Mutations in a nanobody designed against a Bacillota tetratricopeptide repeat-containing protein

Target, a tetratricopeptide repeat-containing protein from Bacillota: MKEIWGNEHEYKDEYDDMEEWEAEADFFDKRDWKGLVEYRRQKAENHSDAPDYQWSLGEAYVRNKEYEKAISFLGDLHKKYPDDLNIQHSLLDALFAIGKDETVVNWILSLIF

Starting nanobody, numbered sequentially along the chain: QVQLVESGGGSVQAGGSLRLSCAASGTTFSIHTMGWFRQAPGKEREGVAALNAVDGRTYYADSVKGRFTVSLDNAKNTVYLQMNSLKPEDTALYYCAASDLGFFGALYPSAYDYWGQGTQVTVSA

All structures and outcomes here are computational predictions, assessed at the interface rather than measured.

Trial 1 changes binder Arg57 to Glu in CDR2 and Leu107 to Tyr in CDR3, and greatly underperforms the starting design in silico. Arg57 originally forms a salt bridge with target Asp52, and Leu107 grazes target Trp21. The variant cannot be placed reliably. Repulsion between Glu57 and Asp52 is plausible, but the two mutations are not separated.

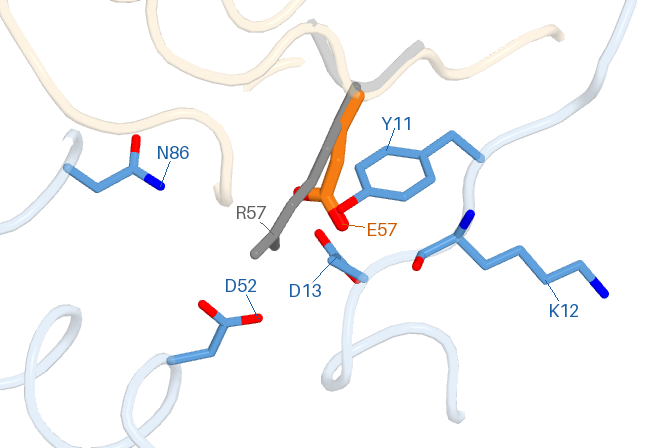
Arg57 to Glu, overlaid on the earlier pose, with the old side chain gray, the new one orange and target residues including Asp13, Asp52 and Asn86 blue. Dashes in these pictures mark polar contacts in a single prediction; the discussion ignores those that don't recur across predictions.

Trial 2 changes binder Gly105 to Leu in CDR3, and predicted affinity is higher. Glycine only brushes target Trp21, whereas leucine nestles among target Tyr15, Trp21, Glu24, Ala25 and Phe28. The binder shifts and loses its Arg57 salt bridge, but covering this aromatic-rich patch probably more than compensates. Leu105 is carried forward.

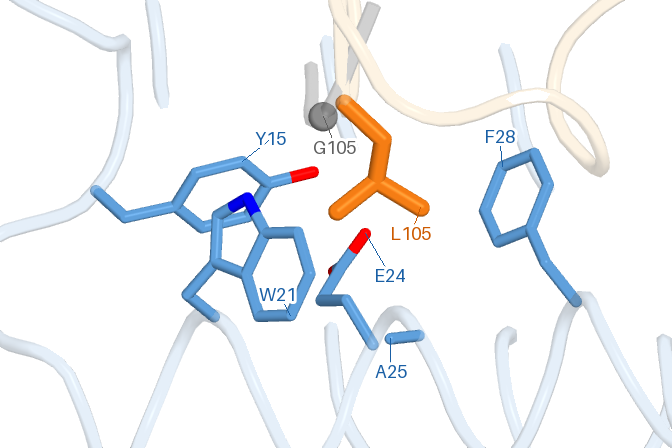
Gly105 to Leu, with target Tyr15, Trp21, Glu24, Ala25 and Phe28.

In trial 3, binder Tyr108 to His in CDR3 leaves predicted affinity about the same. Both rings lie against target Trp21 and Ala25 and hydrogen-bond to Asp29, suggesting that either polar aromatic fits. Histidine adds bonds to target Glu10, while binder Leu101 loses its backbone bond to target Arg63. Tyr108 stays.

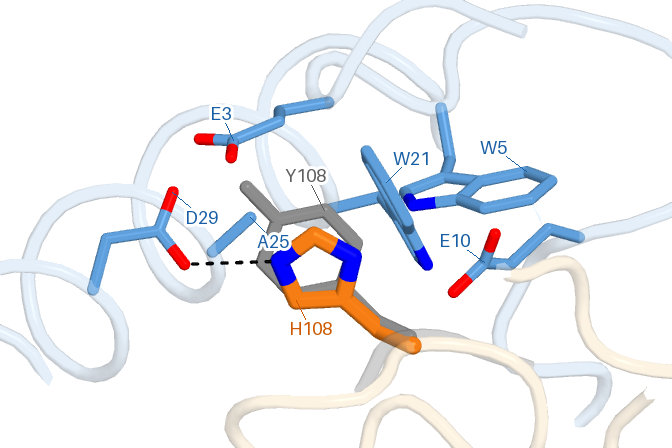
Tyr108 to His, with target Glu10, Trp21, Ala25 and Asp29.

Trial 4, binder Leu101 to Phe in CDR3, roughly matches the best design so far in silico. Leucine contacts target Arg63 and Asp93, with a backbone hydrogen bond to the former. Phenylalanine instead rests against target Glu59, Val62 and Arg63, an apparently even exchange that is not adopted here.

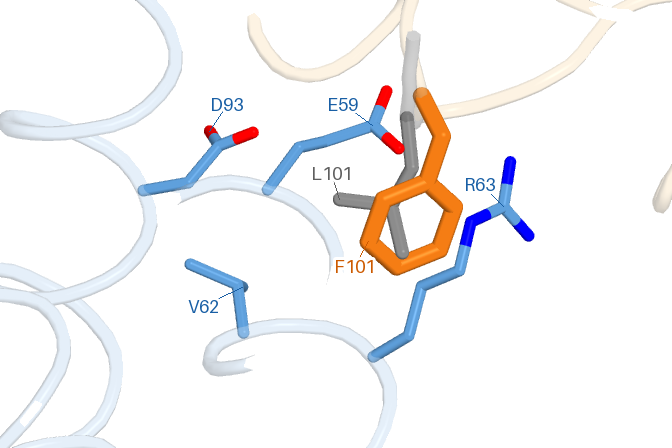
Leu101 to Phe, with target Glu59, Val62, Arg63 and Asp93.

Trial 5 pairs binder Ser110 to Thr with Ala111 to Asp in CDR3, and predicted affinity is far lower. Both original residues touch target Phe28, and the serine hydrogen-bonds to target Asp29 and Arg31. No dependable arrangement emerges for the variant. Threonine's methyl group may crowd the site, or the new acid may repel Asp29.

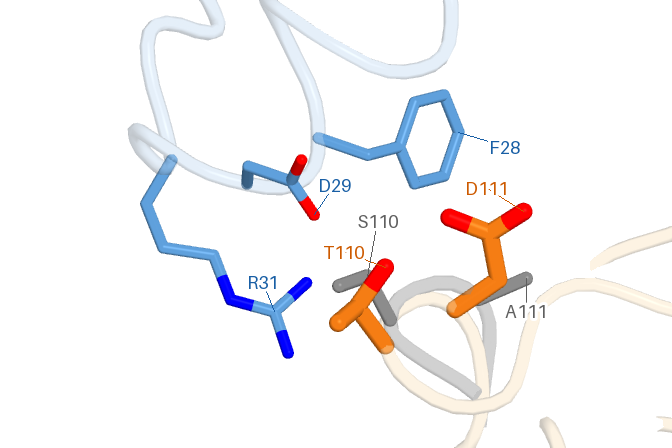
Ser110 to Thr and Ala111 to Asp, overlaid on the earlier pose, with target Phe28, Asp29 and Arg31.

With binder Ser30 to Asn in CDR1 and Gly102 to Lys in CDR3, trial 6 underperforms severely in silico. Position 30 loses its backbone hydrogen bond to target His89. Where glycine made only light contact, lysine presses against target Trp55 and Ser56. Its bulk may drive the accompanying shift, which brings binder Asp100 near the like-charged target Glu59, though either mutation could be responsible.

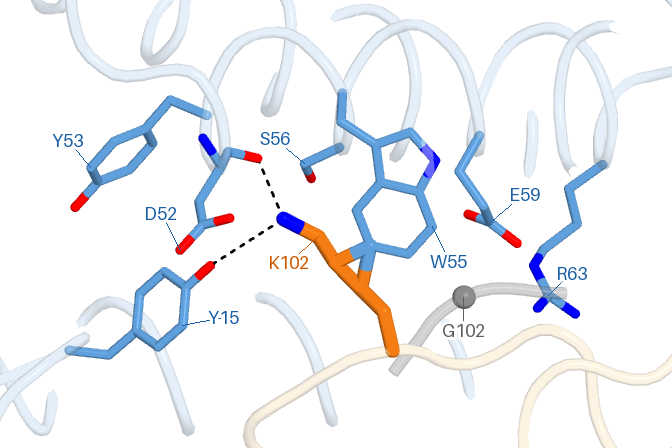
Gly102 to Lys, with target Trp55, Ser56, Glu59 and Arg63.

Trial 7 combines binder Leu101 to Phe and Phe104 to Gly in CDR3, and outperforms the best design so far in silico. Phe101 sits as in trial 4. Position 104 gives up packing against target Tyr15, Arg40, Trp55, Ser56 and Glu59, but binder Val54 and Asp55 settle against target Asn86, and the Arg57 salt bridge returns. Since Phe101 alone is neutral, the glycine appears decisive in this pairing, perhaps by letting the loops seat better. Both mutations are carried forward.

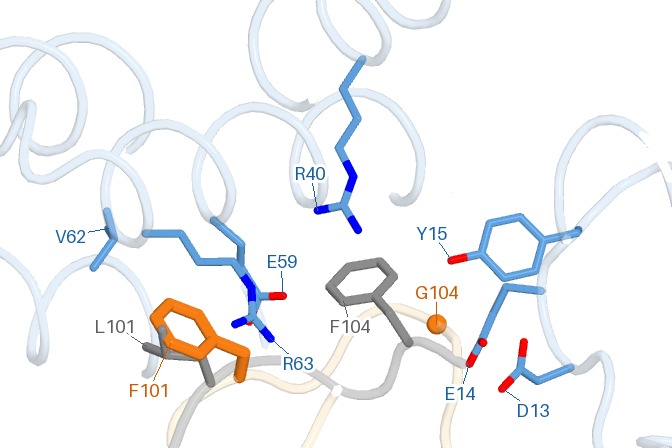
Leu101 to Phe and Phe104 to Gly, with target Tyr15, Arg40, Glu59 and Arg63.

Trial 8 changes binder Tyr59 to Phe in CDR2 and Ser110 to Ile, giving much lower predicted affinity. The mutations remove hydroxyls from residues that hydrogen-bond to target Glu14 and Asp29, respectively. Either loss could matter, but the variant's placement is too uncertain to tell.

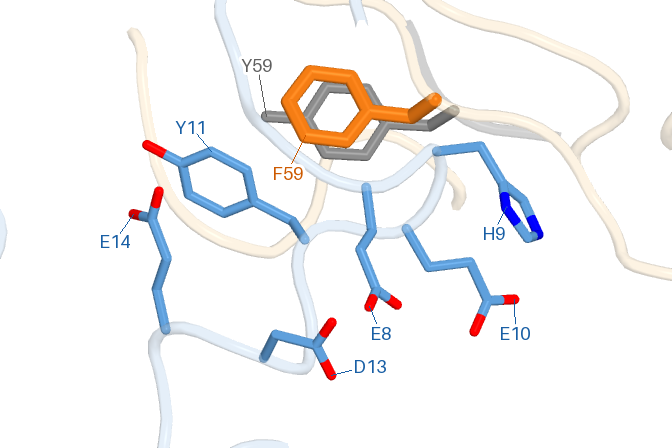
Tyr59 to Phe, with target His9, Asp13 and Glu14.

In trial 9, binder Phe101 to Tyr lowers predicted affinity. The ring still meets target Glu59, Val62 and Arg63, but its hydroxyl gains no hydrogen bond. The cost may lie in the shifted pose, where binder His32 and Asp55 no longer pack against target Asn86, nor binder Phe103 against target Arg40.

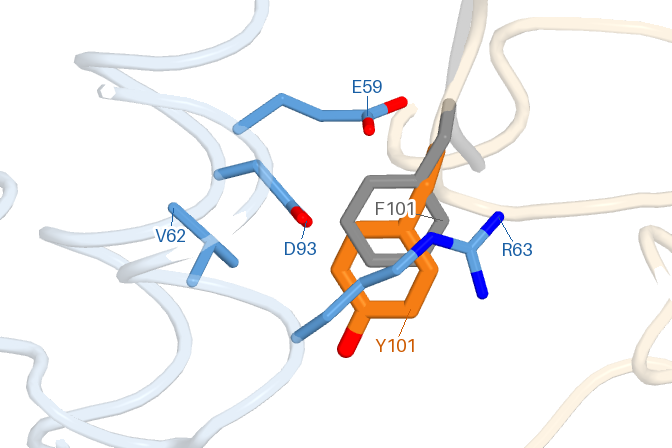
Phe101 to Tyr, with target Glu59, Val62 and Arg63.

Trial 10, binder Leu105 to Gly, underperforms by a wide margin in silico. Packing across target Tyr15, Trp21, Glu24, Ala25 and Phe28 dwindles to a glancing contact with Trp21, and binder Tyr59 loses its bond to target Glu14. Together with trial 2, this points to Leu105 as a hydrophobic anchor.

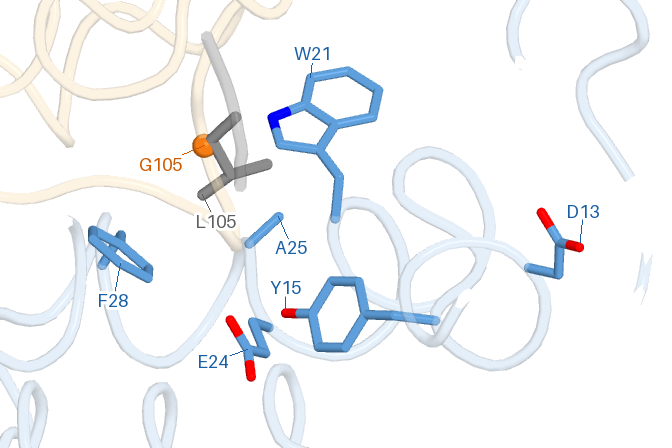
Leu105 to Gly, with target Tyr15, Trp21, Ala25 and Phe28.

Trial 11 changes binder Gly104 to Ser, and predicted affinity is lower. Glycine hardly reaches the target, while serine hydrogen-bonds to its Tyr15, Glu24 and Arg40. However, binder Phe103 loses its packing against that same tyrosine and arginine, and binder Arg57 its salt bridge to target Asp52. The new bonds seem worth less than the contacts they displace.

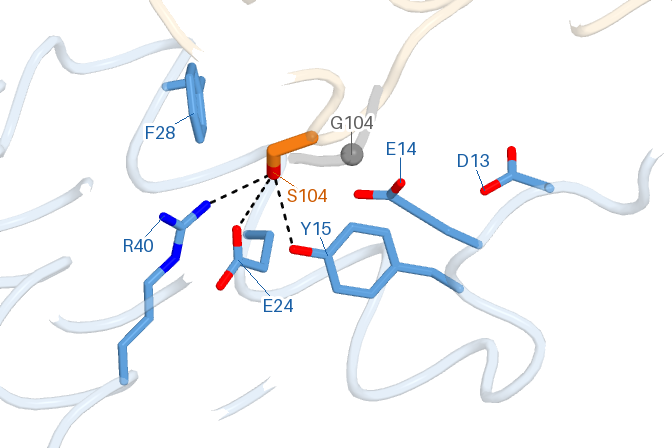
Gly104 to Ser, with target Tyr15, Glu24 and Arg40.

Binder Ser30 to Thr and Leu105 to Gln, in trial 12, underperform in silico. Thr30 keeps the backbone bond to target His89 and adds contact with Phe96. Of leucine's partners, Gln105 retains only target Trp21. A polar amide probably suits that patch poorly, although neither mutation is tested alone.

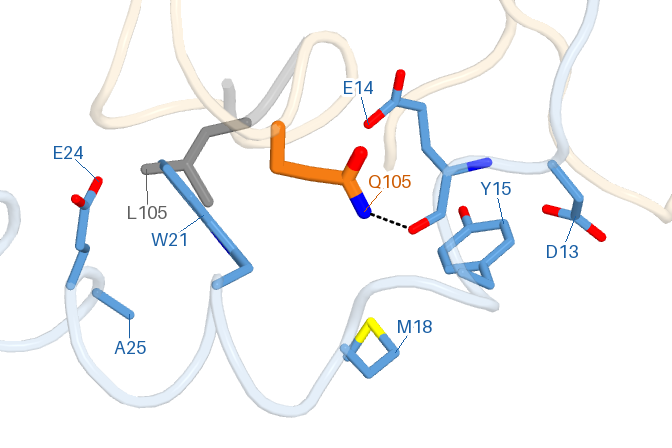
Leu105 to Gln, with target Tyr15, Trp21, Glu24 and Ala25.

Trial 13 introduces binder Ser99 to Ala and Gly104 to Phe in CDR3, and predicted affinity falls sharply. Position 99 loses its faint contact with target Arg63, and Phe104 merely skims target Ser56. The binder moves, separating its Tyr59 from target Glu14. This fits a preference for glycine at 104, though Ala99 may contribute.

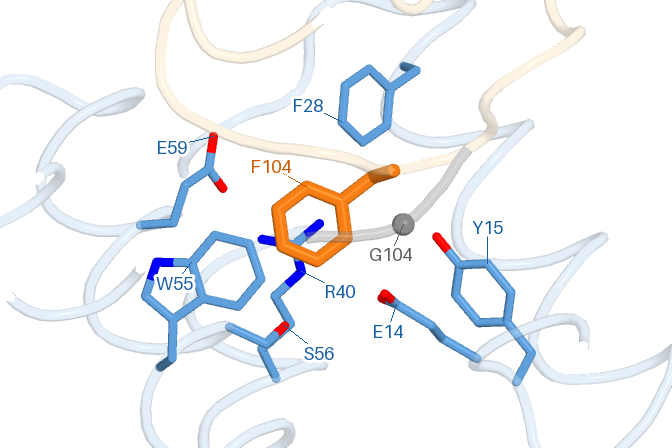
Gly104 to Phe, with target Glu14, Tyr15, Arg40 and Ser56.

In trial 14, binder Phe29 to Met in CDR1 and Asn52 to Met in CDR2 give far lower predicted affinity. Met29 still touches target Phe96 and gains a backbone bond to His89 as binder Ser30 loses its own. Met52 lacks asparagine's hydrogen bond to target Asn86, around which other packing also loosens. Disruption of this polar cluster is a plausible cause, but is not isolated.

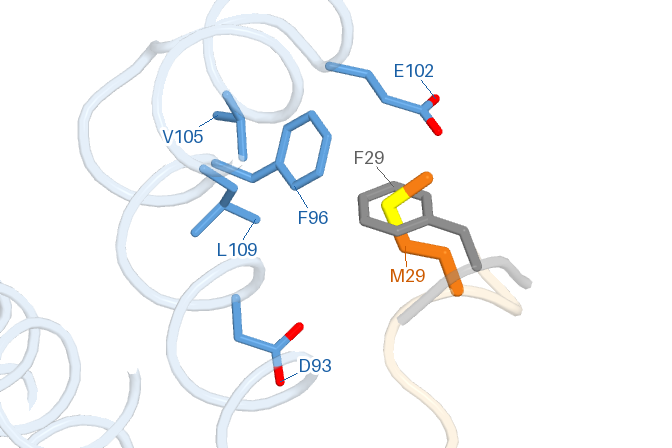
Phe29 to Met, with target Asp93 and Phe96.

Trial 15 changes binder Arg57 to Glu and Tyr59 to His, and underperforms in silico. Arg57 forms salt bridges with target Glu14 and Asp52, while Tyr59 touches target His9 and hydrogen-bonds to Glu14. Neither replacement holds a consistent contact. Glutamate presumably mismatches this acidic surface, and histidine may be too short.

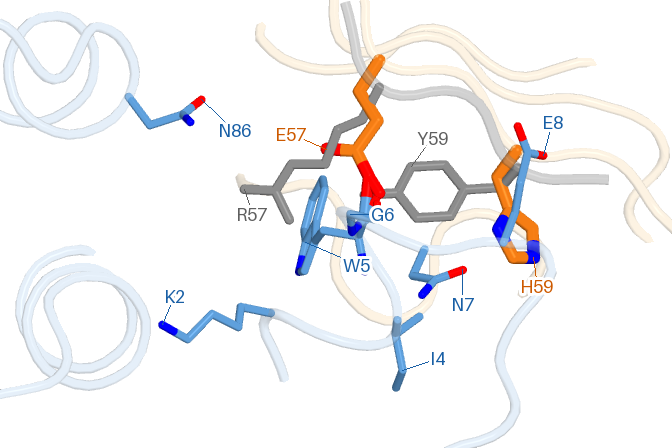
Arg57 to Glu and Tyr59 to His, with target Trp5, Asn7, Glu8 and Asn86.

Trial 16 changes binder Ala111 to Lys, and outperforms the best design so far in silico. Lysine makes less contact with target Phe28 than alanine does, so its own contacts do not explain the gain. The benefit may be indirect: binder Phe101 trades target Val62 for Phe28 and Trp33, and binder Phe29 reaches target Leu92. Lys111 is carried forward.

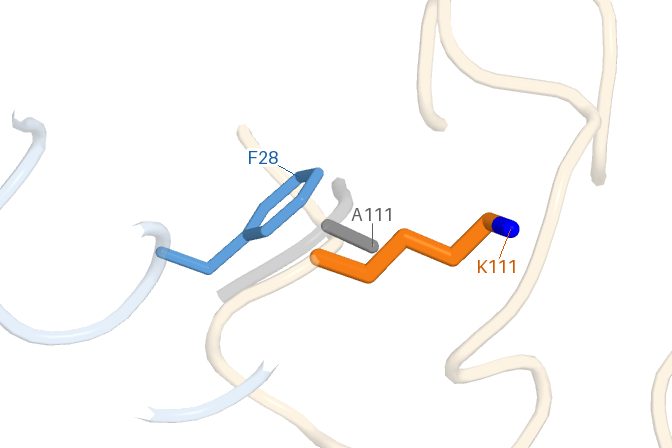
Ala111 to Lys, with target Phe28.

In trial 17, binder Tyr59 to Ile and Ser110 to Asn lower predicted affinity greatly. Ile59 loses tyrosine's hydrogen bond and packing with target Glu14, which binder Arg57 and Phe103 also release. Asn110 keeps serine's bonds to target Asp29 and Arg31 but not its packing against Phe28 and Asp29. Either set of losses could account for the drop.

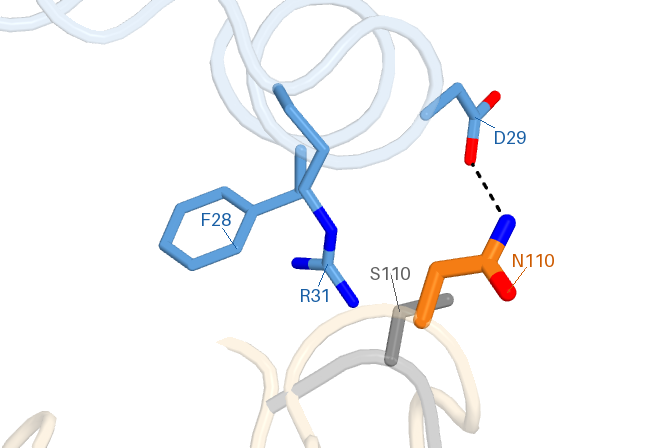
Ser110 to Asn, with target Phe28, Asp29 and Arg31.

The best design overall comes from trial 16 and carries Leu101 to Phe, Phe104 to Gly, Gly105 to Leu and Ala111 to Lys. It far outperforms the starting design in silico, and its interface is predicted with confidence.

Final nanobody: QVQLVESGGGSVQAGGSLRLSCAASGTTFSIHTMGWFRQAPGKEREGVAALNAVDGRTYYADSVKGRFTVSLDNAKNTVYLQMNSLKPEDTALYYCAASDFGFGLALYPSKYDYWGQGTQVTVSA

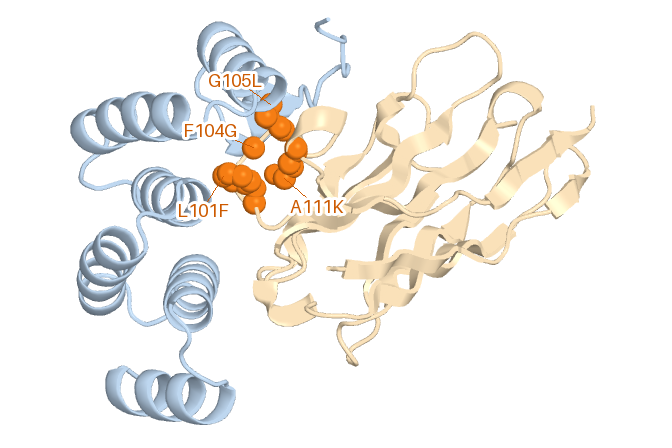
The final complex, with the target pale blue, the binder pale orange and side chains that differ from the start as orange spheres.

Against this target, the predictions favor a CDR3 with well-placed hydrophobic side chains. Binder Leu105, the best supported, covers the target patch around Trp21 and Phe28. Binder Phe101 lies among target Phe28, Trp33, Leu36, Glu59 and Arg63, while binder Phe103, never mutated, packs broadly around target Tyr15, Arg40 and Trp55. Glycine is favored at binder position 104, and perhaps 102, apparently leaving these anchors room. Position 108 accepts tyrosine or histidine, and lysine is preferred to alanine at 111.

Around this core, the predictions favor keeping the polar contacts, although the evidence comes from paired mutations. Binder Arg57 and Tyr59 supply a positive charge and a hydroxyl to the acidic target surface at Glu14 and Asp52. Binder His32, Asn52 and Asp55 hydrogen-bond to target Asn86, binder Ser30 to target His89, and the small binder Ser110 to target Asp29 and Arg31. On the binder, the predictions disfavor glycine at 105, serine at 104 and tyrosine at 101, and less certainly glutamine at 105, acids at 57 or 111, replacement of Asn52 or Tyr59, and added bulk at 102, 104 or 110.